Mutating a nanobody against a Bacteroidota beta helix protein

The target is a right-handed beta helix domain-containing protein from unclassified Bacteroidota.

Target sequence: MDNATVLSSDFGIGHLWECGAGFSFEENDFSKYFDGPVSNYFGIIINNSEAVNEVYKNNFSGLSYANYADRKNWGGTDYEGPTYYCNENEKNYADFYVVDKLLNHSPHSGIVSFQGDDNHVAGNTSTQNEARWHFYNGGEHLVAYYYNQNNSIEIPELSKTHHVARVPKNLTYTCPSHYGGSADL

Starting nanobody sequence: QVQLQESGGGLVQAGGSLRLTCALSERSLPILAMGWFRQPPGKEREFVASLDLIFGSTHYTDSVKGRFTISRDNAENTLYLQMNSLKTEDTAVYYCAAEGGGPLDDPGAYDYWGQGTQVTVSS

A model of the two together, with the target as the first chain:
């Protein structure tokens, strides 16, 4: 079950989660810690984790890839895979980045098809907007992303999304704290 | 912006060897994977090899397995394709590519491309 690992190599620094039980990363701060010789700074890397996973109410600042999902991260249902709710993004190259590096295209590649639904928006924000990607989906199936159209920092810009169905709603998600808010884990 | 430049192409006899080099002009943007593709005369661009820079894995199209080796030198900021036991059907323009997302054997997964270098294998 222990697959949450700090990745440190010539290619990047980040938190790696593989092939484990479901996880929840909540109310943490992920930022560039120091200028090292590495090329990339990751917040959370999910690689081949098809379980129910939640990334909720974290801060991601100054990173290369705030949330990076690679290969098979969809468990085949509407709820098995990572959901990204209420995260605050600032000055990242990519806020949410889904890739599928599998050569033999798997039906379970990518992430869960829904980020929010008709009754519940995702609530993620992007400020100080230097990002190339608000949400990049390199997976095979489309991701429907539900957002509050009345809050400009929640709107994923068309030119900064790929293979994402942007679904505007008139709903506010209050993003309640589950723990009273602190850097943990 | 990342710029890629291939070199090392040329004319070589069947059974010979050639080493292609892909120089990256800048490292300011994140690069997660790199690959080699080729376009034979009159044919569509096809996958040759890929290198996943996060996990270090390599993949090859079947027709080149055991003959071609993809590698990278981080100190020189270069990608290599060592091509051994060349055959006339390896004749193509070879392209270096850098990753944008999706399957690494899919040209659409790559945001950055070089200009190409011609490899011609004579019998």
């Amino acid at each position: 079950m222990d697959n949450a690992t700090v990745l440190s190599s010539d290619f990047g620094i980040g938190h790696l989660w593989e092939c484990g039980a479901g996880f929840s990363f909540e109310e943490n701060d992920f930022s560039k810690y120091f200028d090292g010789p590495v090329s990339n700074y990751f917040g959370i890397i999910i690689n081949n984790s098809e379980a129910v996973n939640e990334v909720y109410k974290n801060n991601f600042s100054g990173l290369s890839y705030a949330n990076y999902a690679d290969r098979k991260n969809w468990g085949g249902t509407d709820y098995e895979g990572p959901t990204y709710y209420c995260n605050e993004n600032e000055k990242n190259y990519a806020d949410f980045y889904v890739v599928d590096k599998l050569l033999n295209h798997s039906p379970h590649s990518g992430i869960v098809s829904f980020q929010g639904d008709d009754n519940h928006v995702a609530g993620n924000t992007s400020t100080q907007n230097e990002a190339r990607w608000h949400f990049y989906n390199g997976g095979e199936h489309l991701v429907a992303y539900y957002y509050n159209q009345n809050n400009s920092i929640e709107i994923p810009e068309l030119s900064k999304t790929h293979h994402v169905a942007r679904v505007p709603k008139n709903l506010t998600y209050t993003c309640p704290s589950h723990y009273g808010g602190s850097a943990d884990l | 912006q990342v710029q890629l430049q291939e070199s090392g192409g040329g004319l070589v006899q069947a059974g010979g060897s050639l080493r292609l080099t892909c120089a990256l002009s800048e490292r300011s943007l994140p690069i997660l994977a790199m690959g080699w593709f080729r376009q034979p005369p009159g044919k569509e661009r096809e996958f040759v090899a890929s290198l996943d820079l996060i996990f270090g894995s390599t993949h090859y199209t079947d027709s080149v397995k055991g003959r071609f080796t993809i590698s990278r030198d981080n100190a020189e900021n270069t990608l290599y394709l060592q091509m051994n036991s060349l055959k006339t059907e390896d004749t193509a323009v070879y392209y270096c590519a850098a990753e944008g997302g999706g399957p690494l054997d899919d040209p659409g997964a790559y945001d950055y491309w070089g200009q190409g270098t011609q490899v011609t294998v004579s019998s």

Nothing here was measured; every structure and outcome comes from computational prediction.

The first candidate carries L104F in the binder's CDR3, where Leu104 rests against target Lys101. Predicted binding is worse than that of the starting design, which remains the running best. No reliable pose emerges, so contacts cannot explain the loss.

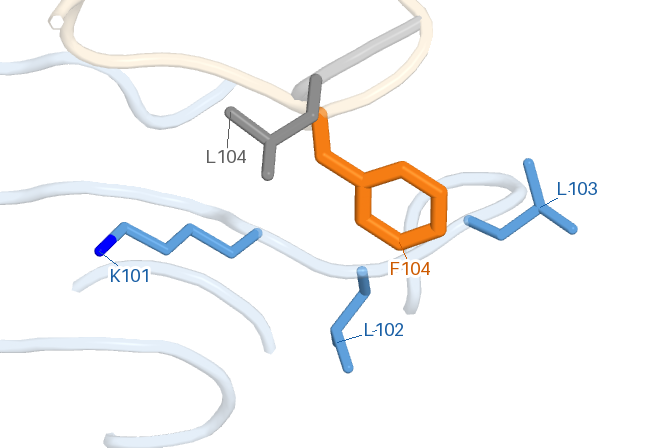
L104F beside target Lys101, Leu102 and Leu103, with the old side chain gray, the new one orange and target residues blue. Each close-up shows one of several predicted models, with close polar atoms joined by dashes; the text counts only contacts that most of the models share.

Next comes S57R/G102F/L104G. Binder Ser57 grazes target Arg71, Gly102 grazes target Val99, Asp100, Lys101 and Gly138, and Leu104 leans on target Lys101. The modelled grip loosens. This variant also cannot be placed with confidence, and no single mutation can be blamed.

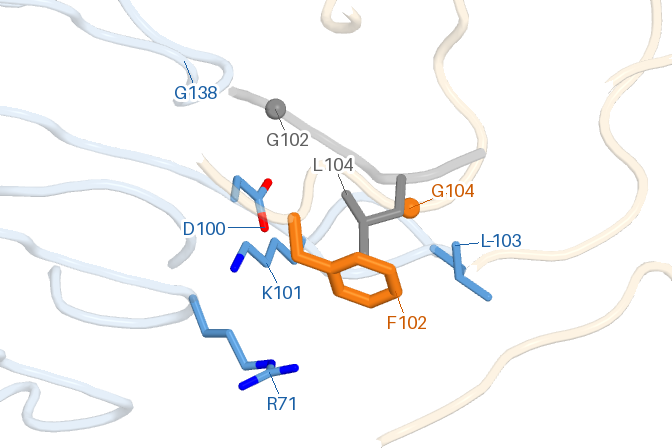
G102F and L104G, laid onto the earlier design's pose, near target Asp100, Lys101 and Leu103.

I54V/G101N changes binder Ile54, which sits against target Phe42 and Tyr68, and Gly101, which skims target Tyr97, Val99 and Tyr136. Predicted affinity rises, making this the running best. Val54 keeps both aromatic partners, binder Phe55 gains contact with target Ile45 and Asp70, and the backbone of binder Pro30 hydrogen-bonds to target Tyr65. The loops may settle more closely, though either mutation could be responsible.

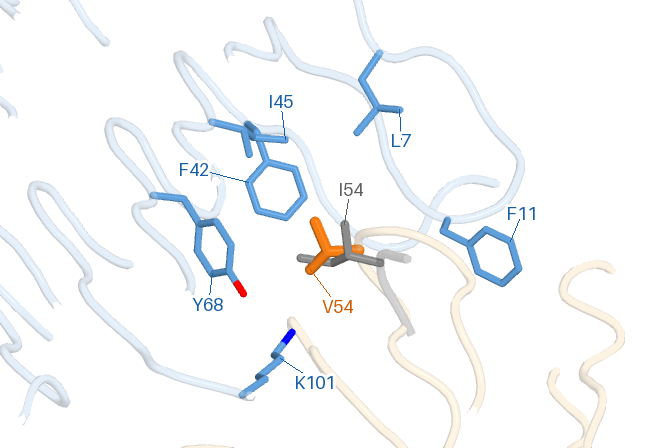
I54V among target Phe42, Ile45 and Tyr68.

In I31Y/F55W, the old Ile31 hydrogen-bonds through its backbone to target Asn40, while Phe55 covers target Leu16, Ile45, Asn47, Asp70 and Arg71. Computed binding is about flat, and the pair is set aside. Tyr31 keeps the backbone bond, and Trp55 adds a hydrogen bond to target Asp70. Two losses may offset this: binder Leu32's backbone bond to target Lys101, and binder Asp52's salt bridge with target Arg71.

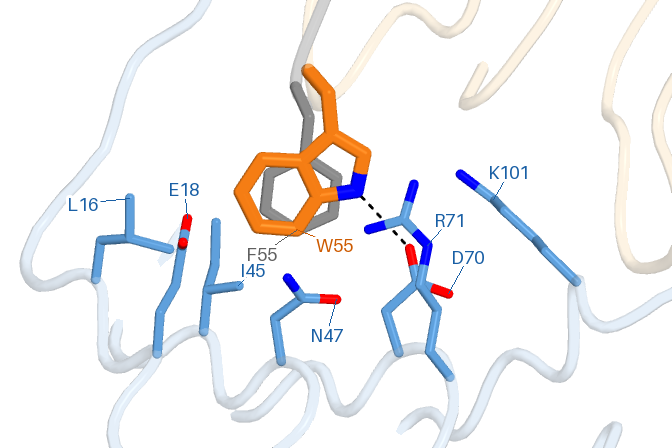
F55W with target Leu16, Ile45, Asn47, Asp70 and Arg71.

I31Y/L32I/D105N revisits position 31 and also changes Leu32, which contacts target Phe42, Tyr65, Tyr68 and Tyr97, and Asp105, which lies against target Leu103. Predicted binding is better than that of the running best, and all three mutations carry forward. Ile32 meets target Tyr65, Tyr68 and Val99, the backbone bonds at binder positions 31 and 32 persist, and Asn105 only brushes target Leu103. Binder Asn101 now hydrogen-bonds to the backbones of target Asp100 and Gly138, which may outweigh binder Asn74 losing target Asp10.

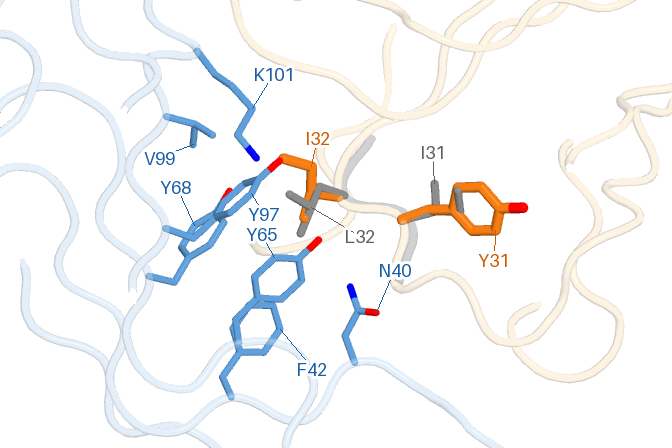
L32I and I31Y near target Asn40, Tyr65, Tyr68 and Val99.

L29F alters a CDR1 leucine that touches target Tyr93. The modelled grip tightens, and this candidate becomes the running best. Phe29 has the same partner, so the likely benefit is a broader aromatic surface against the tyrosine ring. Before it is made, however, the preceding running best is also given F55T/N101M/L104K, and that candidate comes first in the series. There, Phe55 touches target Leu16, Ile45 and Asn47, Asn101 holds the target backbone, and Leu104 meets target Lys101. Predicted affinity falls sharply and the three mutations are dropped. There is no dependable pose to inspect, but losing a ring and a hydrogen-bonding amide while placing lysine beside lysine could all contribute.

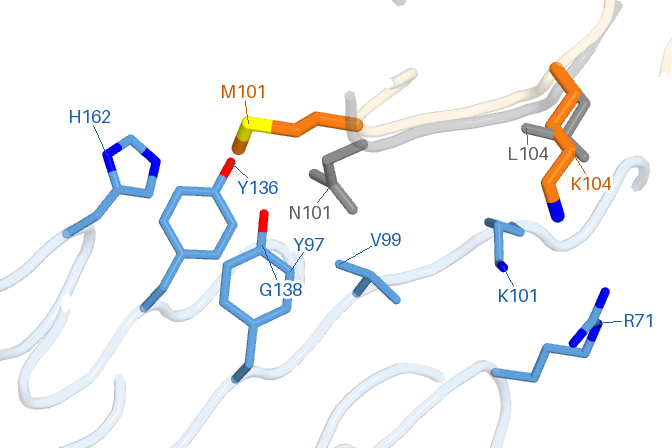
N101M and L104K, laid onto the earlier design's pose, near target Val99, Lys101 and Gly138.

L29F is therefore made on a binder that still has Phe55, Asn101 and Leu104. Because it is a lone mutation, its predicted gain can be credited to Phe29 itself, which carries forward.

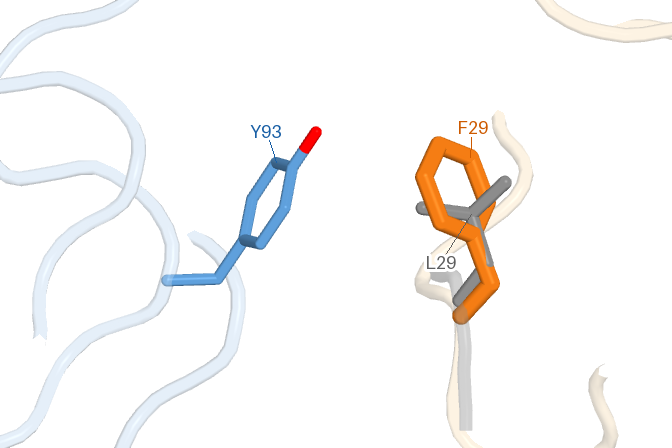
L29F beside target Tyr93.

I32F/G100P/P103I replaces Ile32, lodged against target Tyr65, Tyr68 and Val99; Gly100, which just reaches target Val99; and Pro103, which contacts target Leu103. Computed binding is far down against the running best. No trustworthy pose results, so crowding by the new ring or a distorted CDR3 backbone are only guesses.

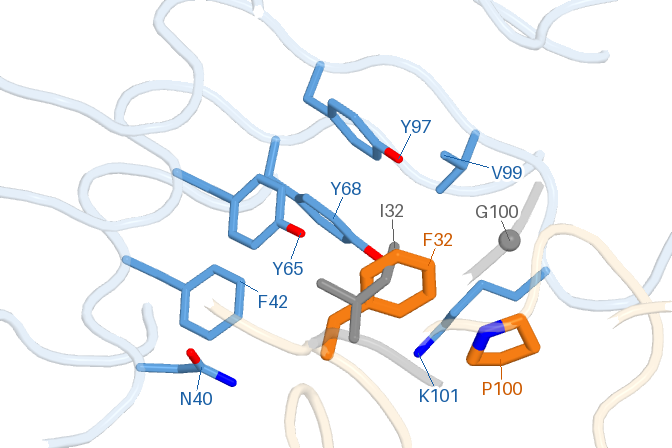
I32F and G100P near target Tyr65, Tyr68 and Val99.

D106S changes a CDR3 aspartate with no lasting target contact. Predicted binding is on par with that of the running best, which stays in place. Serine finds no steady partner either, suggesting that this charge matters little to the interface.

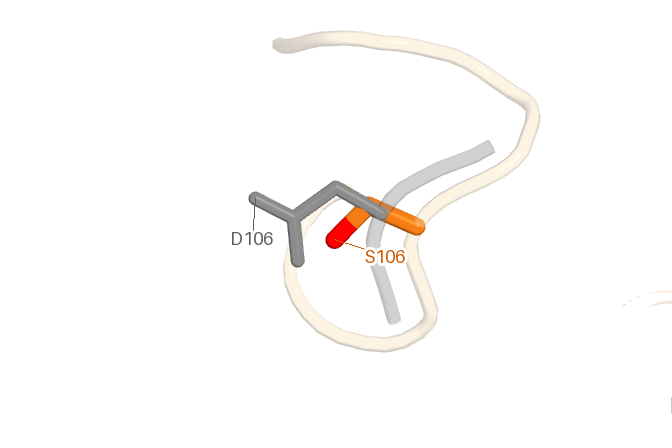
D106S, with no target residue close enough to draw.

P30V/F55L/L104T touches all three loops. Pro30 sits against target Tyr65 and Tyr93, Phe55 against target Leu16, Ile45, Asn47 and Arg71, and Leu104 against target Lys101. The modelled grip loosens greatly. Thr104 keeps its partner, but Leu55 reaches only target Leu16 and Asn47, and both Val30 and binder Phe29 lose target Tyr93. Thinner packing at two patches probably contributes.

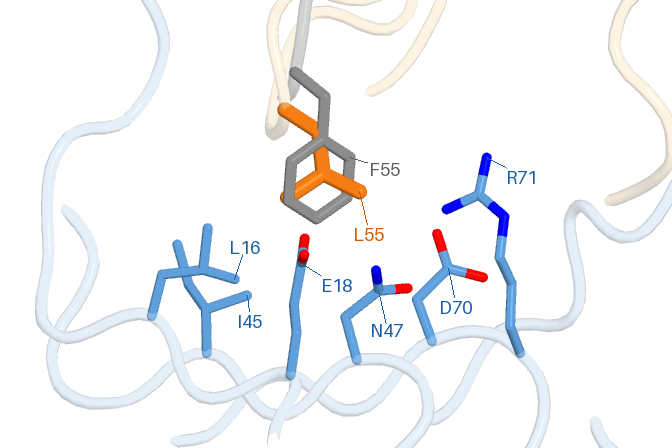
F55L with target Leu16, Ile45, Asn47 and Arg71.

Y31M modifies the binder where its backbone bonds to target Asn40, and predicted affinity falls. Met31 keeps that bond, and binder Ile32 even gains packing against target Lys101, so the contacts do not explain the preference for tyrosine.

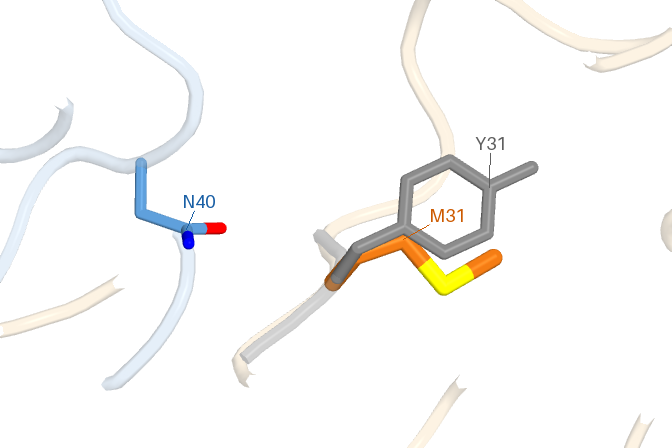
Y31M beside target Asn40.

P30S removes the proline ring that lies against target Tyr65 and Tyr93. Computed binding is far down. Ser30 keeps the backbone bond to target Tyr65 and adds a hydrogen bond to target Asn40, but the tyrosine packing disappears, as do binder Asn101's bonds to the target backbone. Proline's nonpolar surface and rigidity seem worth more than a new polar contact.

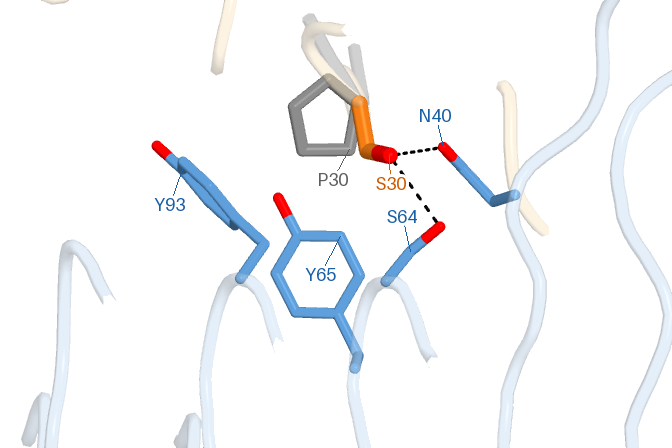
P30S among target Asn40, Ser64, Tyr65 and Tyr93.

L104F/A109S changes Leu104, next to target Lys101, and Ala109, which has no steady partner. Predicted binding is worse than that of the running best. Phe104 forms a backbone-to-backbone hydrogen bond with target Lys101 and contacts target Leu102 and Leu103, while Ser109 stays unengaged. Binder Asn101 loses its bonds to target Asp100 and Gly138, so CDR3 may be trading one hold for another.

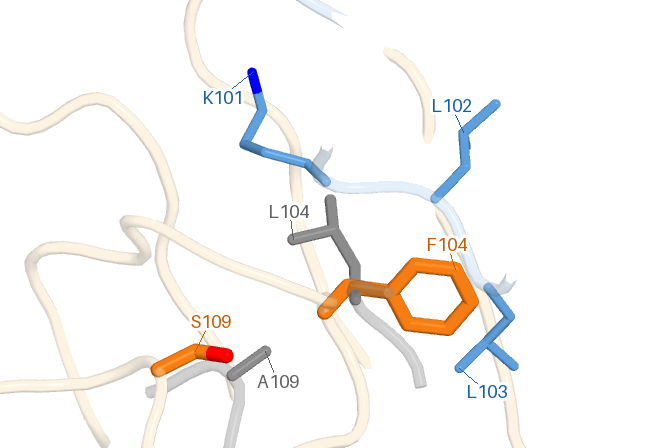
L104F and A109S with target Lys101, Leu102 and Leu103.

F55W/D106S replaces Phe55, on target Leu16, Ile45, Asn47 and Arg71, and the unengaged Asp106. The modelled grip loosens. Trp55 keeps those partners and hydrogen-bonds to target Asp70, so the contacts leave the loss unexplained. Since D106S alone is about neutral, tryptophan is the likelier cause in this setting.

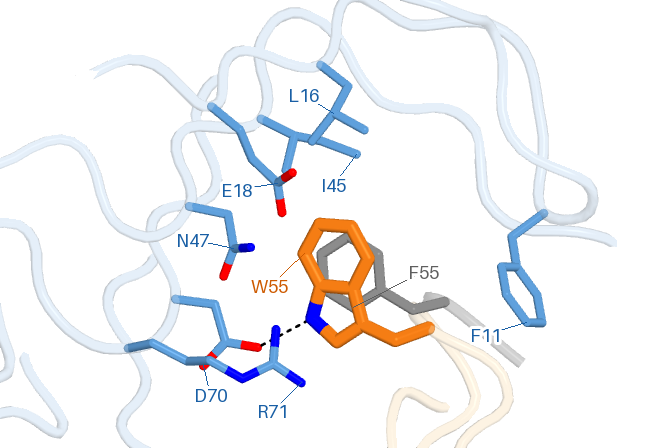
F55W near target Leu16, Ile45, Asn47 and Asp70.

F55W/E99D/L104F changes the same Phe55 and Leu104 along with Glu99, which hydrogen-bonds to target Tyr97. Predicted affinity rises, giving a new running best. Trp55 both lies against and hydrogen-bonds to target Asp70, Phe104 bonds to the backbone of target Lys101 and touches target Leu103, and binder Pro103 gains target His105. The shorter Asp99 gives up its bond and merely grazes target Tyr65. It may let the two larger rings settle, but it is never tried alone, so the credit belongs to the combination.

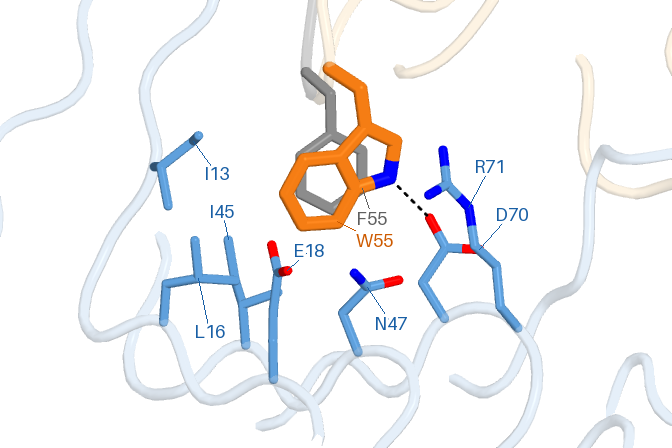
F55W surrounded by target Leu16, Ile45, Asn47, Asp70 and Arg71.

I32V/G102N alters Ile32, which contacts target Tyr65 and Tyr68 and bonds through its backbone to target Lys101, and Gly102, which skims target Asp100 and Lys101. Computed binding is far down. Val32 keeps the tyrosines and Asn102 engages target Val99 and Asp100, but binder positions 32 and 104 both lose their backbone bonds to target Lys101, a plausible source of the loss.

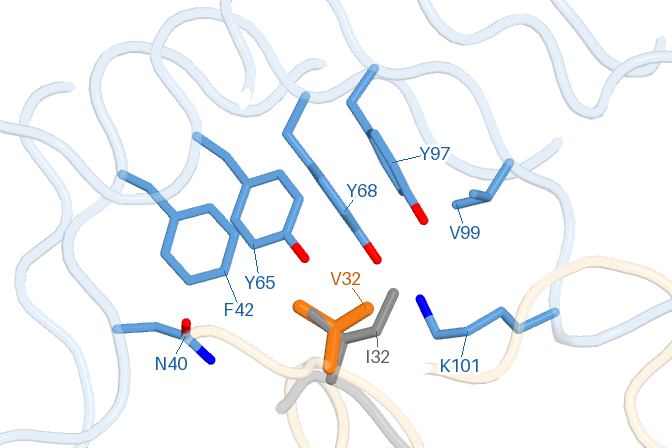
I32V near target Tyr65, Tyr68 and Lys101.

The best design overall carries L29F/I31Y/L32I/I54V/F55W/E99D/G101N/L104F/D105N. It has a confidently modelled interface and is predicted to bind far better than the start.

Final sequence: QVQLQESGGGLVQAGGSLRLTCALSERSFPYIAMGWFRQPPGKEREFVASLDLVWGSTHYTDSVKGRFTISRDNAENTLYLQMNSLKTEDTAVYYCAADGNGPFNDPGAYDYWGQGTQVTVSS

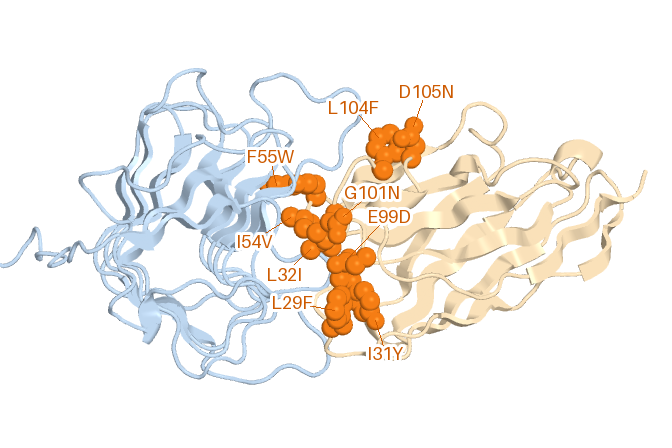
The final complex, with the target pale blue, the binder pale orange and side chains that differ from the start as orange spheres.

Against this target, the predictions favor a CDR1 that fits nonpolar side chains to tyrosines: Phe29 on target Tyr93, Pro30 on target Tyr65 and Tyr93, and Ile32 on target Tyr65 and Tyr68. At binder position 31 they prefer tyrosine to methionine. In CDR2 they favor a compact Val54 against target Phe42 and Tyr68, and an aromatic ring at 55 spanning target Leu16, Ile45 and Asn47. Target Lys101 is held by a salt bridge from binder Asp52 and by backbone bonds from binder Ile32 and Phe104. Trp55 and Phe104 come out ahead only when combined with each other and Asp99.

The predictions argue against serine at binder position 30, and against combinations that shrink the ring at 55, put phenylalanine or valine at 32, or give Gly102 a side chain. An added hydrogen bond is no guarantee of better predicted binding, especially when existing packing or backbone bonds are lost.